# Mutating a nanobody against an Aha1-like domain

The target is the Activator of Hsp90 ATPase homologue 1/2-like C-terminal domain-containing protein from Psychromicrobium.

Target sequence: MATHSIGTIQTEGETKWLVLERQLSGSKEATWRAITDPALLDRFIGRWEGDPSSGEVSFFMTAEGSTEASTYRVLECSPTEKLIVESDFMGTVWHLQLTVQDNGGASSLRFAQRIDDGITLSDVGPGWEYYLDRLVAVESGESVDSIVWDDYYPSAAYQALQG

Starting nanobody (VHH), numbered sequentially along the chain: DVQLVESGGGSVQAGGSLRLSCAASGKTGDIRAMGWFRQAPGKEREGVAAGKFGANDPYYADSVKGRFTVSLDNAENTVYLQMNSLKPEDTALYYCAASRSILGPLSYPEAYQYWGQGTQVTVSS

Predicted structure:
Amino acid sequence: MATHSIGTIQTEGETKWLVLERQLSGSKEATWRAITDPALLDRFIGRWEGDPSSGEVSFFMTAEGSTEASTYRVLECSPTEKLIVESDFMGTVWHLQLTVQDNGGASSLRFAQRIDDGITLSDVGPGWEYYLDRLVAVESGESVDSIVWDDYYPSAAYQALQG
Amino acid sequence: DVQLVESGGGSVQAGGSLRLSCAASGKTGDIRAMGWFRQAPGKEREGVAAGKFGANDPYYADSVKGRFTVSLDNAENTVYLQMNSLKPEDTALYYCAASRSILGPLSYPEAYQYWGQGTQVTVSS
């Protein structure tokens, strides 16, 4: 599991997206569980409470030591295919899209974050690289302990993308 | 746990300078950012300046850009705020804050888990 992938900036009109991709050894159903099951998600980033089908969940960023929940609106939840969530944090919009696709019995994950005002790419980019590598470890049954934040930050590549 | 100790506050005339410092002690291994917030009487707490350890892109509120400089000392888990060309509207209680956040925006107090007791800065006209 040696990856040097750096996210890309994709532009749609005036809207910019940070896009990261990962290949996973499990089925799309297994990858879907890793990003939606509260116990599995909590192994790499944090836990949610509530019912996603109700349109909102409370999310605790436990990997960062947060004890306060953020409210995430569930804009789309298409099992094994697509999850779109959004939070408004003090005027900064966090709009995230996760797409899961079958890849010959394995799966691929595409993570996209809309780059709204207030999003600092040189911080957010390395952060998502870190968390997505932790997801890959959890999905493959490996420990997240060998994935160390200091190996991701600061990132010259993301500083260059920030401009 | 983590404790933050501010120093350097005081009174100064408009146009003057002050340097604040804040050291973190305790279980500091997961602190990834430190910064300064301020609160004037009757106003909401606002972000002033903040930085992440290892980075060279600090946050500054528009009202202080060009006058204030934030700097971090990785070895000492310490943040400094050099405040130049001070104005009466800079009068406030200044709080040191520290964050374990990786993704959170540095300008918002919700991104910070640890707070100092604050140090008063008073700028007379």

Every structure and every verdict on binding here comes from computation, not experiment.

1. K52M+E110S gives a large predicted loss against the starting design. Originally, K52 in CDR2 forms a salt bridge with target D123 and lies against target Y153, while E110 in CDR3 meets target F89 and M90. Methionine removes the charge and serine shortens the reach, but the variant cannot be placed reliably, so neither mutation can be singled out.

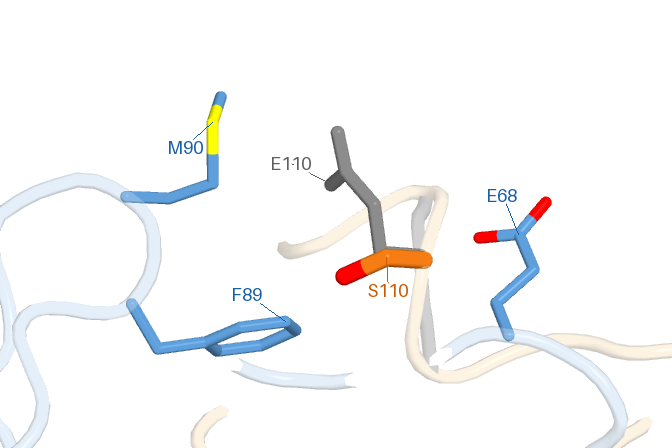
E110S, laid onto the starting pose near target E68, F89 and M90, with the old side chain gray, the new one orange and target residues blue. Only one of the repeated predictions is pictured each time, with dashes for its possible hydrogen bonds; the text goes by what most predictions agree on, which may be fewer bonds.

2. I102V, in CDR3, ranks better and becomes the incumbent. Valine keeps the backbone hydrogen bond to target E64 and the contacts with target Y131 and W149, giving up packing against E64 and Y130 for G127. The smaller side chain may sit more easily against this helix. Other contacts rearrange too, with binder R32 gaining a hydrogen bond to target Y130, so the benefit need not be local.

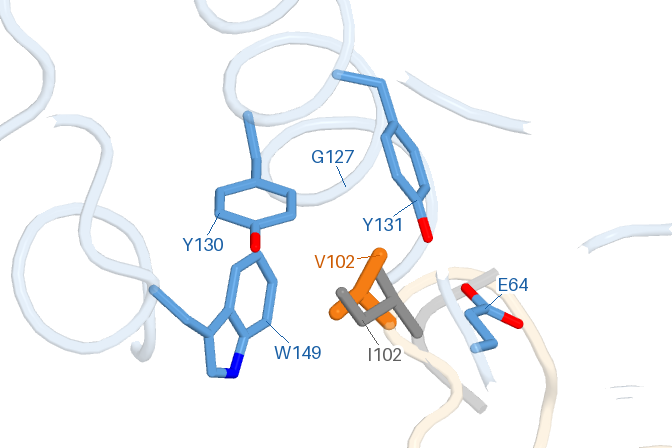
I102V beside target E64, G127, Y130, Y131 and W149.

3. R32K+Y108F underperforms in silico. In CDR1, lysine still reaches target W149 but lacks arginine's hydrogen bond to Y130. In CDR3, phenylalanine keeps target M90 and lets go of G91. The pose shifts, and binder P105 leaves M90. Both mutations remove hydrogen-bonding groups, and either could be responsible.

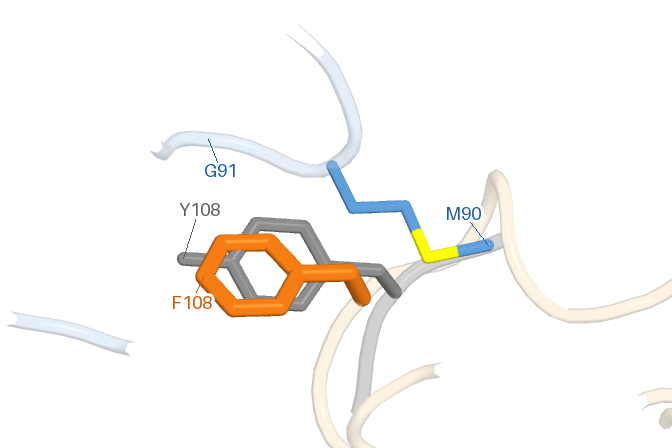
Y108F next to target M90 and G91.

4. A55G+R100I brings a predicted gain, and both mutations are carried forward. Glycine in CDR2 all but abandons alanine's contact with target Y153, while isoleucine in CDR3 rests against target E64 as arginine did. Binder D57 gains a hydrogen bond to target S122 and a contact with Q162, though R32 loses its hydrogen bond and K52 its salt bridge. Glycine may let CDR2 settle differently, but the two effects are not separated.

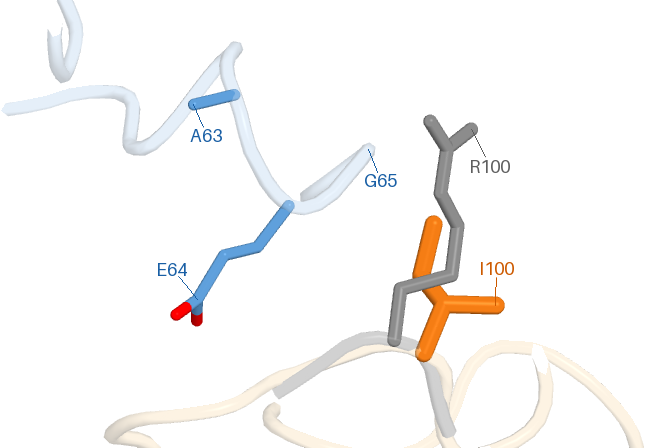
R100I alongside target A63, E64 and G65.

5. D57E+Y108L ranks far worse. The longer glutamate only grazes target T120, S122 and Q162, losing aspartate's hydrogen bond to S122. Leucine holds target M90 but not F89, which tyrosine also covered. The likely cost is a poorer polar fit, a lost aromatic contact, or both.

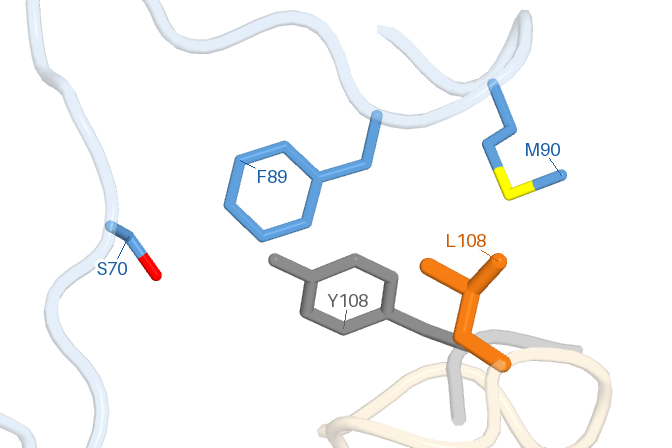
Y108L near target S70, F89 and M90.

6. With V102Y+Q113N, the predicted loss is large. Tyrosine retains valine's backbone hydrogen bond and its contacts with target Y130, Y131 and W149, and adds packing against E64. In CDR3, asparagine drops glutamine's faint contact with target E64. These changes hardly explain the result, although a bulky ring may be awkward among the target's aromatics.

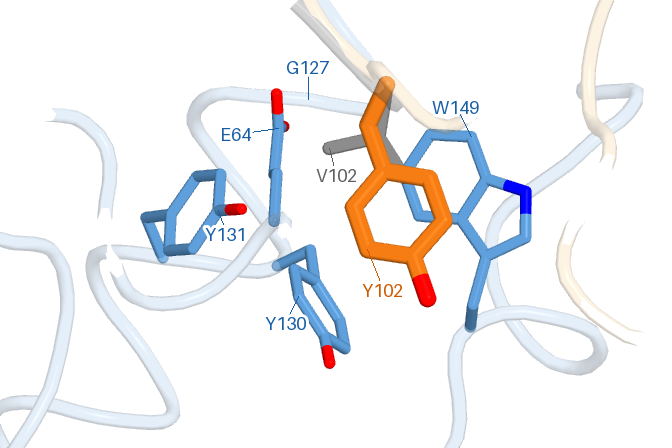
V102Y among target E64, G127, Y130, Y131 and W149.

7. S101P+L103F underperforms badly in silico. In the incumbent, these CDR3 residues both hydrogen-bond to target E64, L103 through its backbone, and the leucine fills a pocket lined by target M61, W94, V124, G127, W128 and Y131. Phenylalanine touches the same lining plus F89, but both hydrogen bonds disappear, as does the one from binder D57 to target S122. Added hydrophobic contact and a recovered K52 salt bridge apparently cannot compensate.

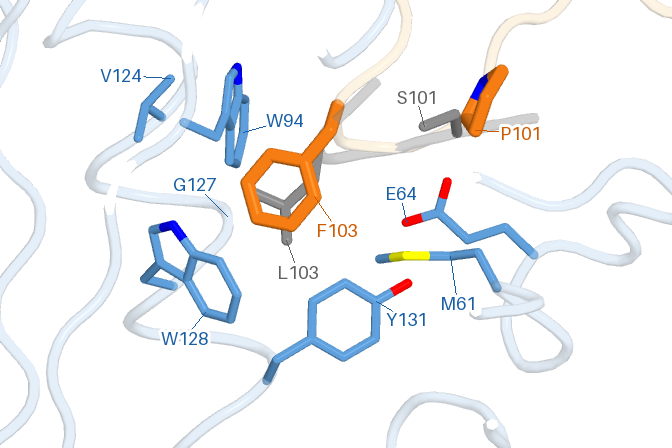
S101P and L103F with target M61, E64, W94, V124, G127, W128 and Y131.

8. P105F, in CDR3, also ranks far below the incumbent. Phenylalanine keeps proline's contacts with target F89 and W94 and adds T92, yet binder D57 loses target S122 and Q162. The larger ring may nudge the nanobody out of position, or the loop may need proline's rigidity.

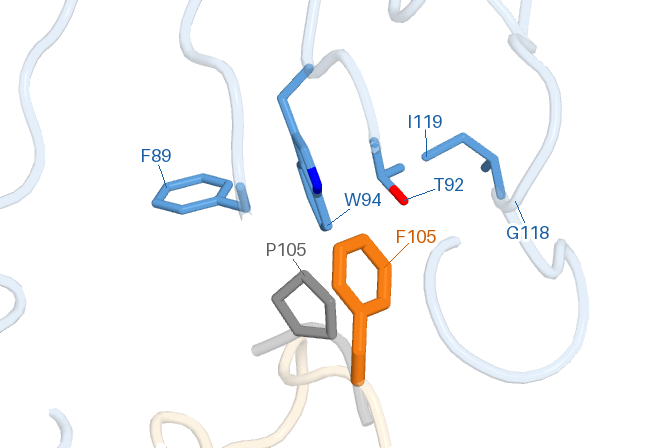
P105F near target F89, T92 and W94.

9. L103I produces a large predicted loss. Isoleucine occupies the same pocket but misses target V124, and the backbone hydrogen bond to target E64 goes. Since the two residues are isomers, shape is the probable cause: branching next to the backbone seems to spoil both the reach into the pocket and the loop's alignment.

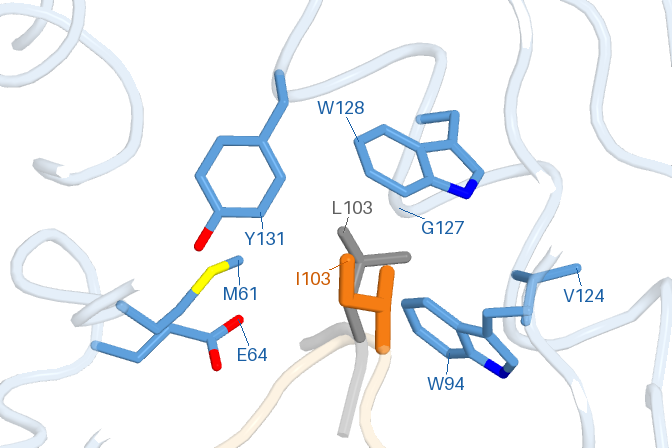
L103I amid target M61, E64, W94, V124, G127, W128 and Y131.

10. L103I+G104D ranks far worse as well. Isoleucine shows the same deficits, and aspartate puts a negative charge close to target E64, which glycine only brushed. Repulsion is plausible, but L103I already causes a large predicted loss alone, so the aspartate's share is unknown.

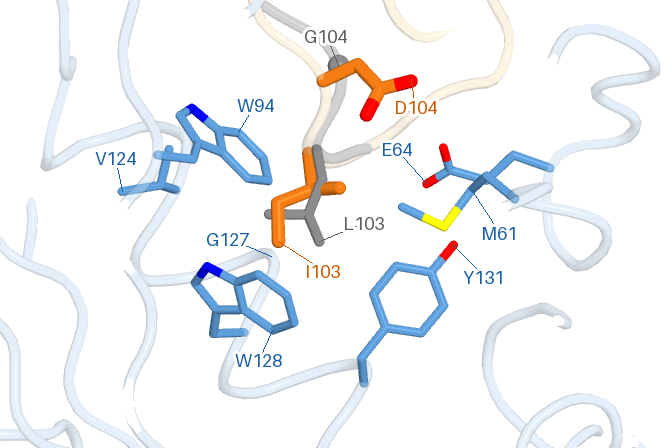
L103I and G104D with target E64 and the pocket around W94, W128 and Y131.

11. For S101L+L106H, the outcome is a steep predicted loss, and the complex has no dependable model. Leucine lacks the hydroxyl that makes serine a natural partner for target E64, while histidine replaces a CDR3 leucine that only skims target D123. Position 101 is the likelier culprit, though the pair cannot establish that.

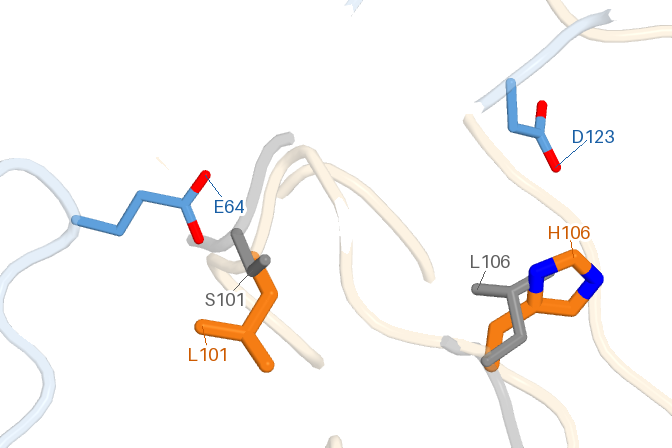
S101L and L106H with target E64 and D123.

12. K52H ranks worse. Histidine keeps lysine's contacts with target D123 and Y153 and even adds a hydrogen bond to D123, while binder V102 loses target Y130. The contacts give no clear explanation. A shorter, mostly neutral side chain may suit the acidic D123 less well.

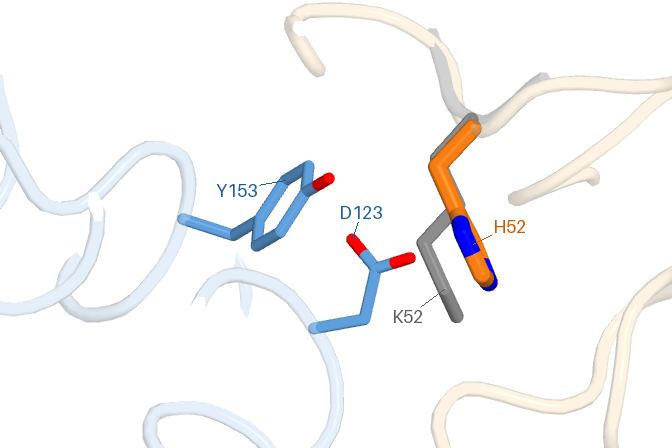
K52H against target D123 and Y153.

13. V102H+L103V falls far behind in silico, with no credible placement on the target. Histidine puts a polar ring where valine met target Y130, Y131 and W149. Valine at 103 is shorter than leucine and shares isoleucine's early branch, so it probably underfills the pocket. Either could disrupt the interface.

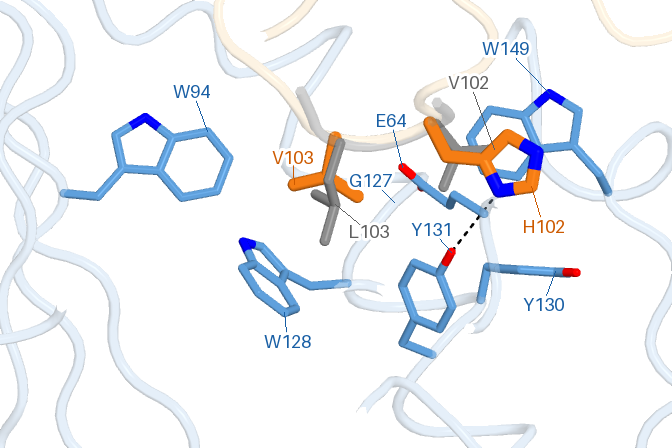
V102H and L103V with target E64, W94, W128, Y130, Y131 and W149.

14. L106I+E110F leads to a large predicted loss. Isoleucine gives up the marginal contact with target D123, and position 110 trades target E68 for F89. That aromatic pairing looks attractive, but binder L103 loses target V124 and binder D57 loses S122 and Q162. One or both mutations may pull the loops off their better contacts.

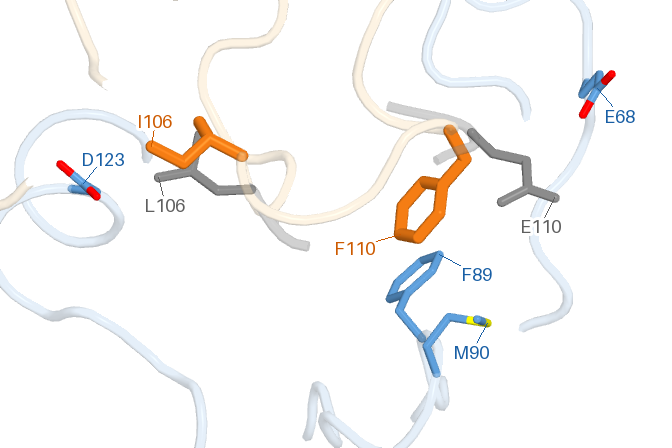
L106I and E110F near target E68, F89, M90 and D123.

15. S101I ranks much worse. Serine's hydrogen bond to target E64 gives way to a glancing contact, and binder P105 slips off target W94. This single mutation agrees with the proline and leucine variants, suggesting that position 101 needs a small hydrogen-bond donor facing the carboxylate.

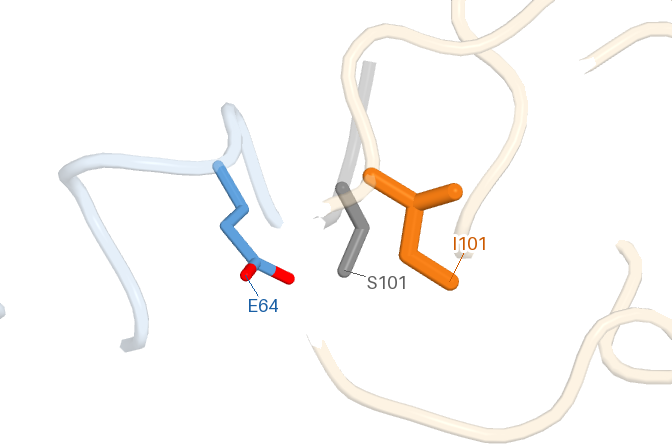
S101I beside target E64.

16. D57L+P105I underperforms in silico. Leucine keeps target Q162 but loses T120 and cannot replace aspartate's hydrogen bond to S122. Isoleucine keeps target W94 and exchanges F89 for T92. The new hydrophobic surface seems a poor trade, though the cost cannot be divided between the mutations.

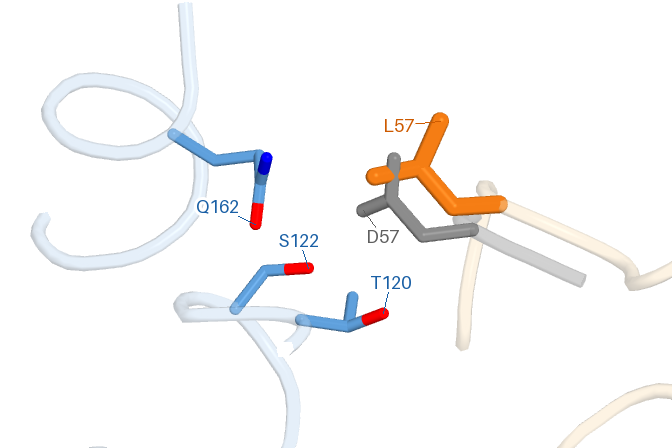
D57L facing target T120, S122 and Q162.

17. Q113D causes a large predicted loss, leaving the binding mode unresolved. Glutamine makes only a fleeting contact with target E64, so little direct interaction is sacrificed. More probably, a new negative charge near that glutamate is repulsive. Even a peripheral position can matter when its charge changes.

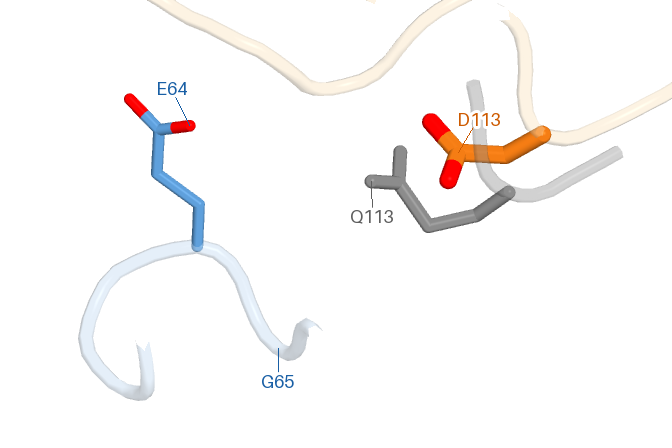
Q113D near target E64 and G65.

18. K52R+Q113N outperforms the incumbent in silico and replaces it. Arginine keeps the contacts with target D123 and Y153 and restores the salt bridge to D123. Asparagine, a neutral counterpart of the aspartate just tried, hydrogen-bonds to the backbone of target E64, and binder R32 gains a salt bridge with target D150. Neither mutation is tested alone, but the result suggests that tyrosine was the main liability in variant 6, which also carried Q113N.

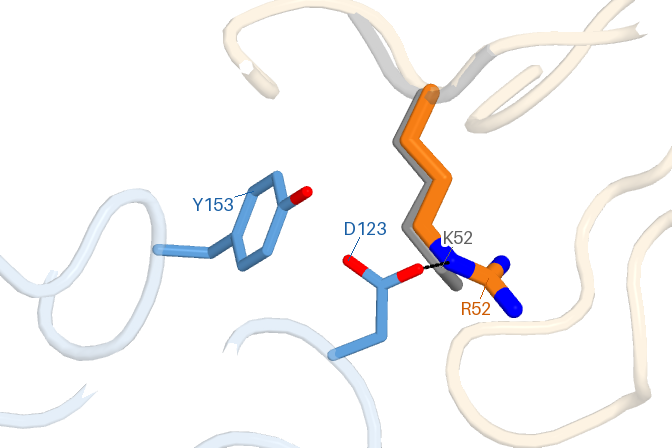
K52R with target D123 and Y153.

The best design overall carries K52R+A55G+R100I+I102V+Q113N. It ranks far better than the start, with a confidently predicted interface.

Final sequence: DVQLVESGGGSVQAGGSLRLSCAASGKTGDIRAMGWFRQAPGKEREGVAAGRFGGNDPYYADSVKGRFTVSLDNAENTVYLQMNSLKPEDTALYYCAASISVLGPLSYPEAYNYWGQGTQVTVSS

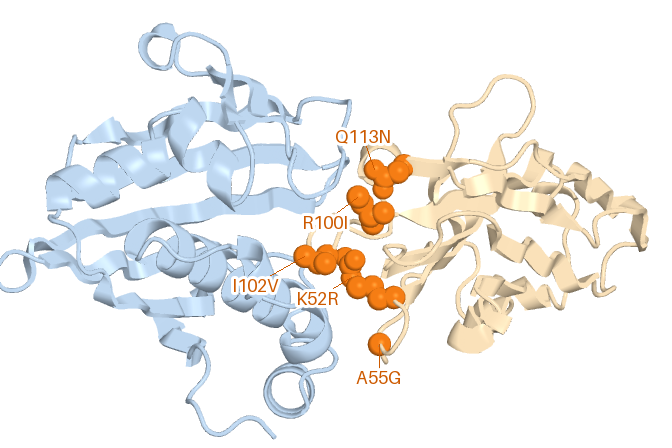
The final complex, with the target pale blue, the binder pale orange and side chains that differ from the start as orange spheres.

The predictions favor a binder whose CDR3 fills the hydrophobic pocket around target W94 and W128 while hydrogen-bonding to target E64. That means leucine at 103, compact valine at 102 against target Y131 and W149, and serine at 101. Binder S101, the backbones of V102 and L103, and N113 all make hydrogen bonds to E64. Beside them, P105 and Y108 cover the target patch formed by F89, M90 and W94.

Around this core, the models favor complementary polar groups: arginine at 52 for target D123, arginine at 32 for target D150, and short aspartate at 57 for target S122. Support for these is less direct, coming mostly from paired mutations.

The changes to avoid, on these predictions, are acidic residues near target E64, hydrophobic replacements for S101, early branching at 103, and bulky rings at 102 or 105. Extra contact at one position repeatedly accompanies a predicted loss when hydrogen bonds elsewhere give way.